The site on this bacterial target, the EIIAB component of the mannose-specific PTS system, poses a mixed chemical problem: nonpolar helical surfaces lie beside loops bearing charges of both signs and exposed backbone. A binder has to cover the former while compensating any polar group it takes out of water.

Target sequence: MANIVLCRIDSRLIHGQVVTKWVGQSQANRIAVVSDELDADPFMKNIYLMAAPPNIKVDCYSNQSFAASWKENQLGDGNVLVLFPSLAAIQQAVQQGFDVTTIQVGGLGGGPNRKAVFQNITLDEKDVGILNDLKSRGIQVFFQTIPEDKPQSLDDILKKF

Starting nanobody (VHH): EVQLVESGGGLVQPGGSLRLSCAASGFILRIYEASWVRQAPGKGLEWIGDILPLGKIDYNPSLKSLVTISRDNSKNTLYLQMNSLRAEDTATYYCTATLDIQFGGDEPIEYWGQGTTVTVSS

Predicted structure:
């Protein structure tokens, strides 16, 4: 069974901040990216695989194949940093049996009907509903963009919404 | 040669609409995070929004109902649609492209266009 060293929500998925800071901080040797859009895009999937350092294995999953891999053998082995592009994606994984205790929200981009709540992180009403659902399941959620920042609790963030 | 070239600026009346284009050459735009940024006269830079390689678009929440970003990968071109323009939208509009998927502490690659000026005036 893999050791989940970080479960991060980041709409940018793999970018310099993830590879440089959080991989090192978490001592991950494997990144699991859970994105139907990326899994269906062979060109961008290859770009992400080629960008990975030699000592970091990058695996791409659809939402369905991630749930299947978790059910089969809990992602196998390694120190895994799991990336989801959205709160809806992590909610689906949890509903399908992904056993996670702590979730980091690192980046959620802006848009119509979205409110900035912390740095580059925005939320809408659907996101707030998902966050409350995750909290009701006993999952701790915190907000942190980079390791140097002080993590923010879900309760504090929801007051700003 | 690597270039980003904005076009479509000009004089427009309040309440009007305008579509800006940013044509990329010398690199594949879709693998970059592509962004629109503006600078009103005498003001600092204001981020408008970006489009990620997989097509997700993020907007400055303060501008959320006024603008639409799109990208046409076949034309290697980024677009900014602006509606219901007001005098405060008068600015120079820039597109940028950033590649930040490398490991090892290398600085991200960042390209900027020259800008196109939008003036909203009656």
């Amino acid at each position: 069974m893999a050791n989940i060293v970080l479960c991060r929500i980041d709409s940018r998925l793999i970018h310099g901040q993830v590879v440089t800071k959080w991989v090192g901080q978490s001592q991950a040797n494997r990144i699991a990216v859970v994105s139907d859009e990326l899994d269906a895009d062979p060109f961008m999937k290859n770009i992400y695989l080629m960008a990975a350092p030699p000592n970091i294995k990058v695996d791409c999953y659809s939402n369905q194949s991630f749930a299947a891999s978790w059910k089969e053998n809990q992602l196998g082995d390694g120190n895994v940093l799991v990336l989801f592009p959205s709160l809806a994606a992590i909610q689906q994984a949890v509903q399908q049996g992904f056993d996670v205790t702590t979730i980091q929200v690192g980046g959620l981009g802006g848009g119509p009907n979205r409110k900035a709540v912390f740095q580059n992180i925005t939320l809408d009403e659907k996101d707030v509903g998902i966050l409350n659902d995750l909290k009701s399941r006993g999952i701790q959620v915190f907000f942190q963009t980079i390791p140097e920042d002080k993590p923010q609790s879900l309760d504090d963030i929801l007051k700003k919404f | 040669e690597v270039q980003l070239v904005e076009s479509g600026g000009g004089l427009v009346q309040p309440g009007g609409s305008l579509r800006l284009s940013c044509a990329a050459s010398g690199f594949i735009l879709r693998i970059y995070e592509a962004s629109w940024v503006r600078q009103a006269p005498g003001k600092g830079l204001e981020w408008i929004g970006d489009i990620l390689p997989l097509g997700k678009i993020d907007y400055n929440p303060s501008l959320k109902s006024l603008v639409t970003i799109s990208r046409d990968n076949s034309k290697n071109t980024l677009y900014l649609q602006m509606n219901s323009l007001r005098a405060e939208d008068t600015a120079t509009y820039y597109c940028t492209a950033t590649l930040d998927i490398q490991f090892g502490g290398d600085e991200p690659i960042e390209y900027w266009g020259q800008g196109t000026t939008v003036t909203v005036s009656s």

Numbering is sequential along each chain and follows no antibody scheme. All structures and binding outcomes here were predicted by computation, and none was measured.

## Mutant 1: positions 30 and 53

In p.Arg30Lys + p.Pro53Val, the binder gave up a CDR1 arginine that paired with target Asp41 and rested on Phe43, and a CDR2 proline against target Met44. Set against the starting design, this variant was a weaker predicted binder.

Binder Lys30 kept both contacts and Val53 still met target Met44, but binder Leu54 lost target Asp41 and binder Ile101 lost target Ala51. The pair may have disturbed the surrounding fit.

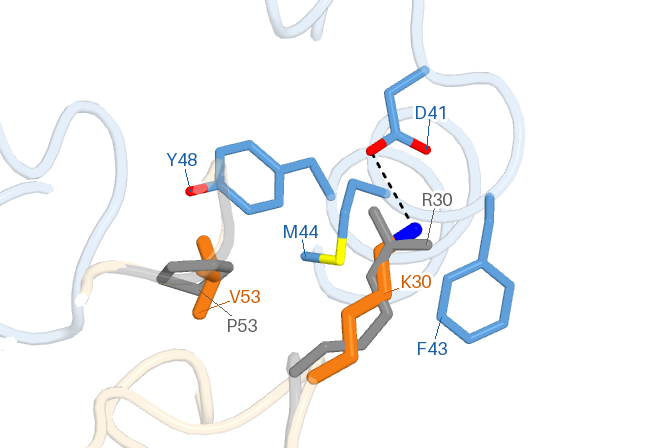
Substitutions p.Arg30Lys + p.Pro53Val, old side chains gray and new orange, near target Asp41, Phe43 and Met44 in blue. The close-ups each come from a single predicted structure, whose polar contacts are dashed; a bond that most other predictions lack is treated as absent in the text.

## Mutant 2: positions 30 and 101

The pair p.Arg30Trp + p.Ile101Asn replaced the same arginine and a CDR3 isoleucine lying on target Ala51. Carrying both, the binder was expected to attach far less firmly.

No reliable placement emerged. Losing a salt bridge and putting an amide against a nonpolar helix could each have contributed.

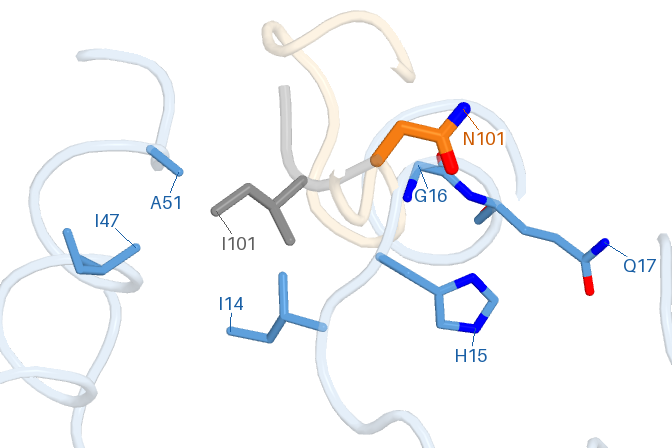
Substitution p.Ile101Asn, overlaid on the earlier pose, near target Ile47 and Ala51.

## Mutant 3: positions 54 and 100

Before p.Leu54Phe + p.Asp100Phe, binder Leu54 nestled among target Leu38, Asp41 and Met44, while binder Asp100 shared a backbone hydrogen bond with target Gly16. Per the model, the pair probably lowered affinity greatly.

The complex was too uncertain to interpret, though either ring may have been too bulky.

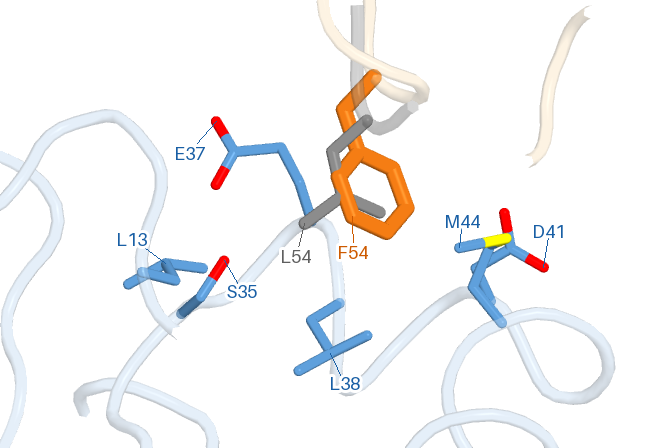
Substitution p.Leu54Phe near target Leu38, Asp41 and Met44.

## Mutant 4: positions 33 and 100

Under evaluation next was p.Glu33Trp + p.Asp100Tyr, replacing a salt-bridge partner of target Arg12 and the aspartate at target Gly16. The result was a looser predicted binder than the best design so far.

The binder shifted, with both rings against target Arg12, and its Leu52, Lys56 and Asp58 lost their contacts. Aromatic packing apparently did not make up for the charge pair and the displaced CDR2.

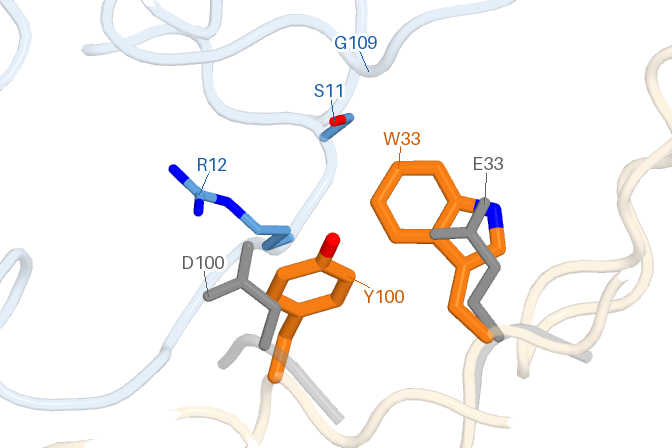
Substitutions p.Glu33Trp + p.Asp100Tyr near target Ser11, Arg12 and Gly109, with the old binder overlaid on the new pose.

## Mutant 5: positions 54 and 58

The p.Leu54Lys + p.Asp58His variant changed the leucine against target Leu38, Asp41 and Met44, and an aspartate on target Gly109. Set against the best design so far, it was a much weaker predicted binder.

Its position on the target was unresolved. Burying a lysine charge beside nonpolar residues was a plausible cost, though this mutant did not separate the substitutions.

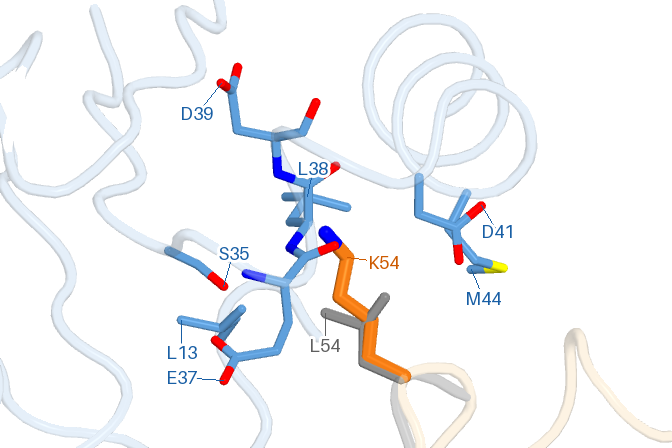
Substitution p.Leu54Lys, overlaid on the earlier pose, near target Leu38, Asp41 and Met44.

## Mutant 6: positions 30 and 101

With p.Arg30Met + p.Ile101Tyr, the changes fell on the arginine at target Asp41 and Phe43 and the isoleucine at target Ala51. Carrying them, the binder was predicted to hold far less firmly.

There was no dependable geometry to inspect. Methionine cannot form a salt bridge, and tyrosine needs more room than isoleucine, so either could have been responsible.

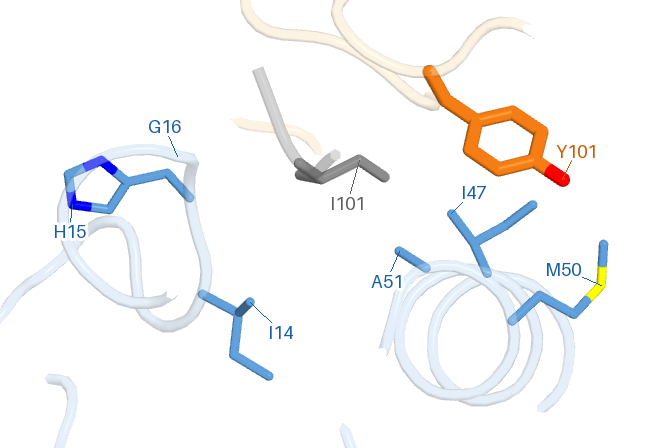
Substitution p.Ile101Tyr, overlaid on the earlier pose, near target Ile47, Met50 and Ala51.

## Mutant 7: positions 57 and 58

In CDR2, p.Ile57Asn + p.Asp58Ser replaced an isoleucine that grazed target Gly110 and the aspartate on target Gly109. Per the model, this probably boosted affinity, and both substitutions were carried forward.

Binder Asn57 remained peripheral, Ser58 lay against both target glycines, and binder Leu54 gained target Glu37. A small, neutral side chain may fit this loop better than a carboxylate, though neither substitution was tested alone.

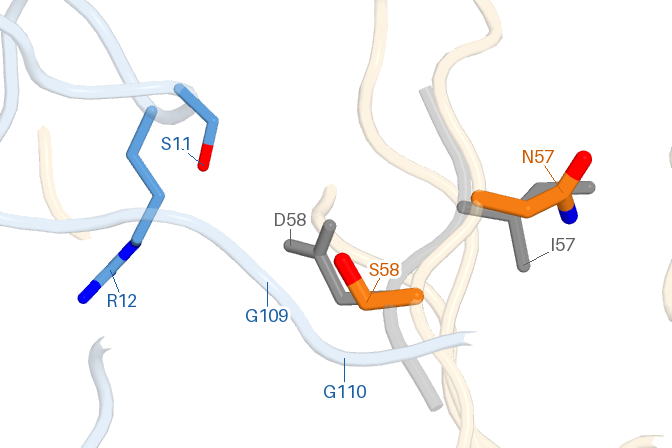
Substitutions p.Ile57Asn + p.Asp58Ser near target Gly109 and Gly110.

## Mutant 8: positions 28 and 57

Next came p.Ile28Arg + p.Asn57Tyr, at residues that only brushed target Phe43 and Gly110, respectively. The resulting binder was modelled as looser than the best design so far.

Binder Arg28 leaned on target Phe43, and binder Asp50 gained a salt bridge to target Arg12, one also seen in the starting design. These contacts did not explain the decline.

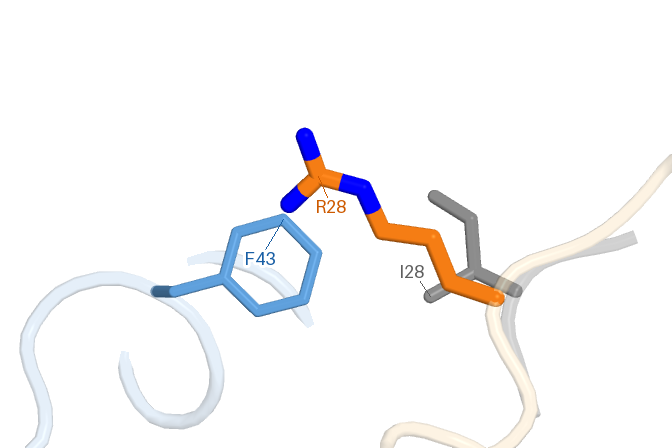
Substitution p.Ile28Arg beside target Phe43.

## Mutant 9: position 103

The p.Phe103Ile variant removed a CDR3 ring that by then lay against target Ile14, Ala51, Ala52 and Pro53. Compared with the best design so far, it was a stronger predicted binder and was kept.

Binder Ile103 packed among target Ile14, Val19, Ala52 and Pro53 and formed a backbone hydrogen bond with target Ala51. Binder Asp100 added hydrogen bonds to target His15 and the Gln17 backbone. The smaller side chain probably let the loop settle closer.

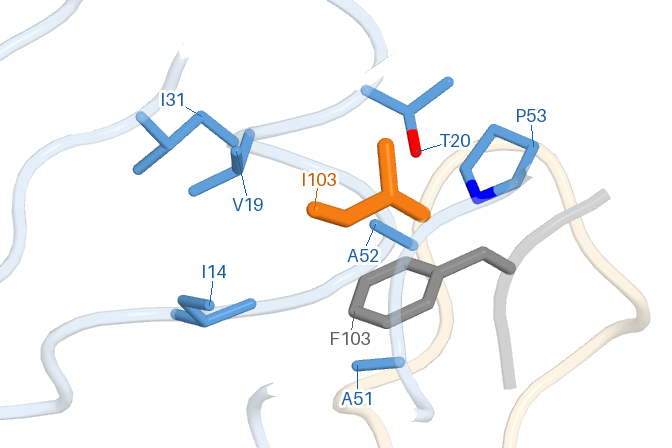
Substitution p.Phe103Ile among target Ile14, Val19, Ala51, Ala52 and Pro53.

## Mutant 10: position 102

The substitution p.Gln102Leu replaced a glutamine resting on target Ala51. Carrying it, the binder was expected to attach about as firmly, and glutamine stayed.

Leucine made the same contact, suggesting that a less polar side chain alone offered little here.

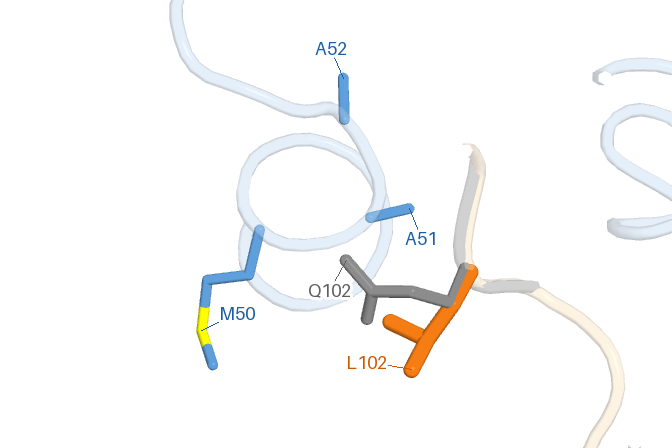
Substitution p.Gln102Leu near target Met50, Ala51 and Ala52.

## Mutant 11: position 101

Here p.Ile101Tyr came alone, replacing the isoleucine on target Ala51. Per the model, it probably lowered affinity sharply.

Tyrosine touched target Ile47 as well as Ala51, but binder Asp100 lost packing against target His15 and Gln17, and binder Ile103 lost target Ile14. The ring seemed to pry its neighbors away, which may also have contributed in mutant 6.

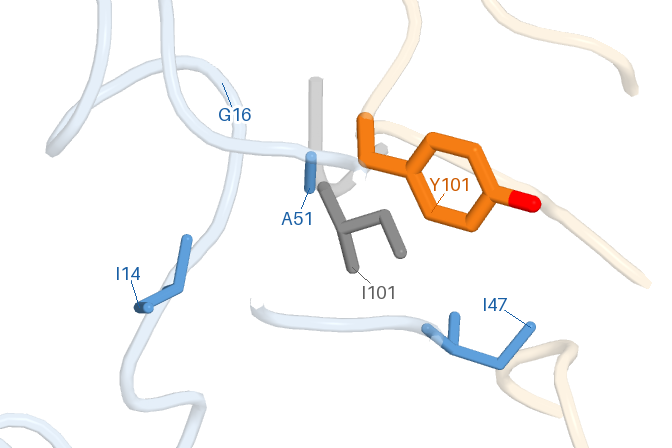
Substitution p.Ile101Tyr near target Ile14, Ile47 and Ala51.

## Mutant 12: positions 31 and 52

The pair evaluated was p.Ile31Ser + p.Leu52Gln, replacing an isoleucine on target Phe43, Met44 and Ile47 and a leucine along target Arg12. The computed result was a far looser binder than the best design so far.

Serine retained only target Phe43, which binder Ile28 now also met, and glutamine scarcely reached target Arg12. Lost nonpolar packing at either site was the likely cause.

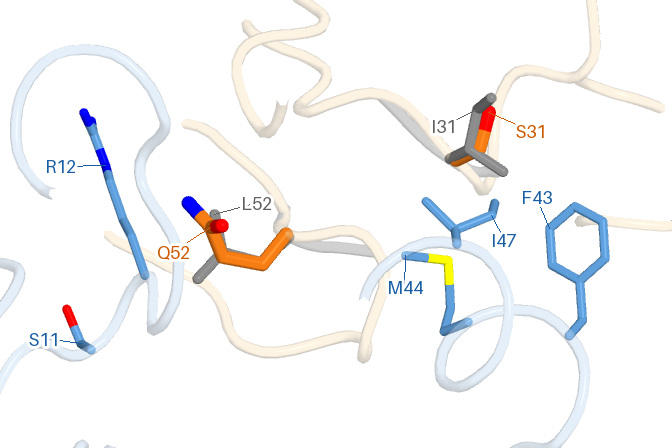
Substitutions p.Ile31Ser + p.Leu52Gln near target Arg12, Phe43, Met44 and Ile47.

## Mutant 13: positions 33 and 100

The p.Glu33Tyr + p.Asp100Tyr variant replaced the glutamate paired with target Arg12 and the aspartate hydrogen-bonded to target His15, Gly16 and Gln17. Against the best design so far, it was a far weaker predicted binder.

It could not be placed with confidence. As in mutant 4, rings seemed poor replacements for one or both carboxylates.

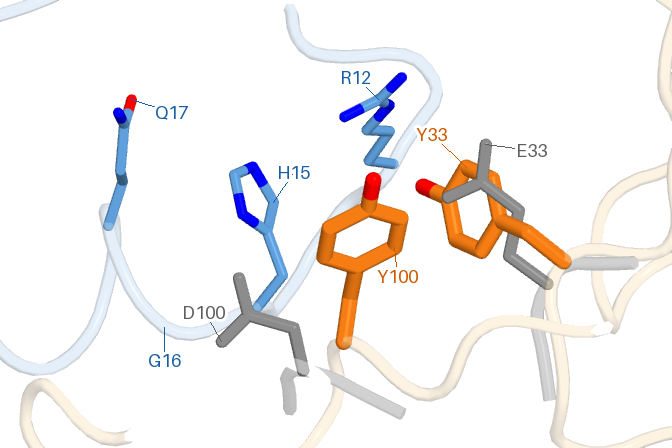
Substitutions p.Glu33Tyr + p.Asp100Tyr near target Arg12, His15, Gly16 and Gln17.

## Mutant 14: positions 52 and 53

In p.Leu52Ser + p.Pro53Phe, CDR2 gave up its leucine on target Arg12 and its proline on target Met44. So altered, the binder was predicted to attach much less firmly.

No trustworthy arrangement resulted. Serine may have left a gap, or exchanging rigid proline for a bulky aromatic may have reshaped the loop.

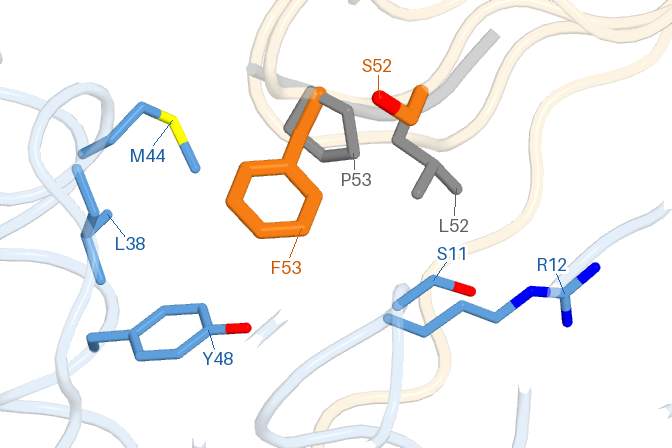
Substitutions p.Leu52Ser + p.Pro53Phe near target Arg12, Met44 and Tyr48.

## Mutant 15: positions 58 and 102

The pair p.Ser58His + p.Gln102Phe replaced the serine on target Gly109 and the glutamine on target Ala51. Per the model, it probably raised affinity, and both substitutions were kept.

Binder His58 retained target Gly109 and hydrogen-bonded to Ser11, while binder Phe102 retained target Ala51 and bonded through its backbone to target Thr20. These gains apparently outweighed lost contacts with target His15, Val19 and Gly111, though the credit could not be divided. Histidine's fit here also made p.Leu54Lys the likelier culprit in mutant 5.

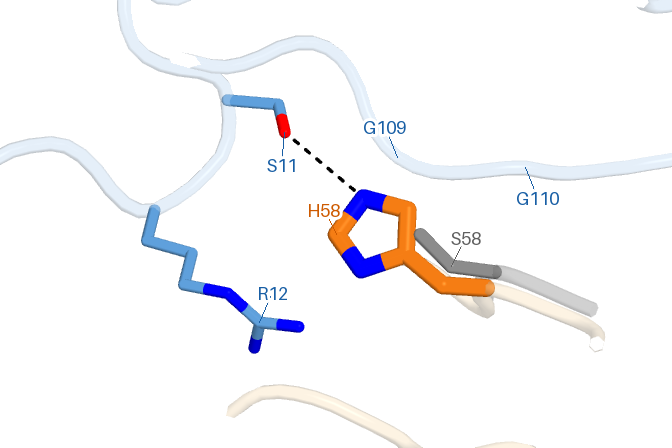
Substitution p.Ser58His near target Ser11, Arg12, Gly109 and Gly110.

## What the target wants

Mutant 15 was the best overall, carrying p.Ile57Asn + p.Asp58His + p.Gln102Phe + p.Phe103Ile relative to the start. Its predicted binding was far better than the starting design's, with a confidently modelled interface.

Final sequence: EVQLVESGGGLVQPGGSLRLSCAASGFILRIYEASWVRQAPGKGLEWIGDILPLGKNHYNPSLKSLVTISRDNSKNTLYLQMNSLRAEDTATYYCTATLDIFIGGDEPIEYWGQGTTVTVSS

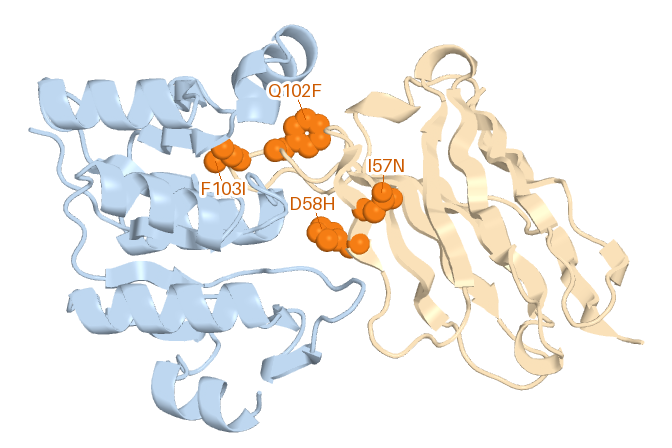
The whole final complex, target pale blue and binder pale orange, with side chains that differ from the start as orange spheres.

The predictions favored complementary charges: binder Arg30 against target Asp41, and binder Glu33 and Asp50 against target Arg12. They also favored compact nonpolar side chains, with binder Ile31, Pro53 and Leu54 around target Met44, binder Leu52 along target Arg12, and binder Ile101 and Ile103 near target Ala51. The cleanest evidence came from those last two positions, where single substitutions ranked isoleucine above an aromatic.

Hydrogen bonds completed the modelled interface, from binder Asp100 to target His15 through Gln17, binder His58 to target Ser11, and the binder Tyr59 backbone to target Gly110. Binder position 102 was permissive, accommodating glutamine, leucine or phenylalanine.

The predictions disfavored tyrosine at binder position 101. With less certainty, because the substitutions came in pairs, they also argued against removing the charges at binder positions 30, 33 and 100, placing polar residues at 31, 52 and 54, or crowding 53 and 54 with aromatic rings.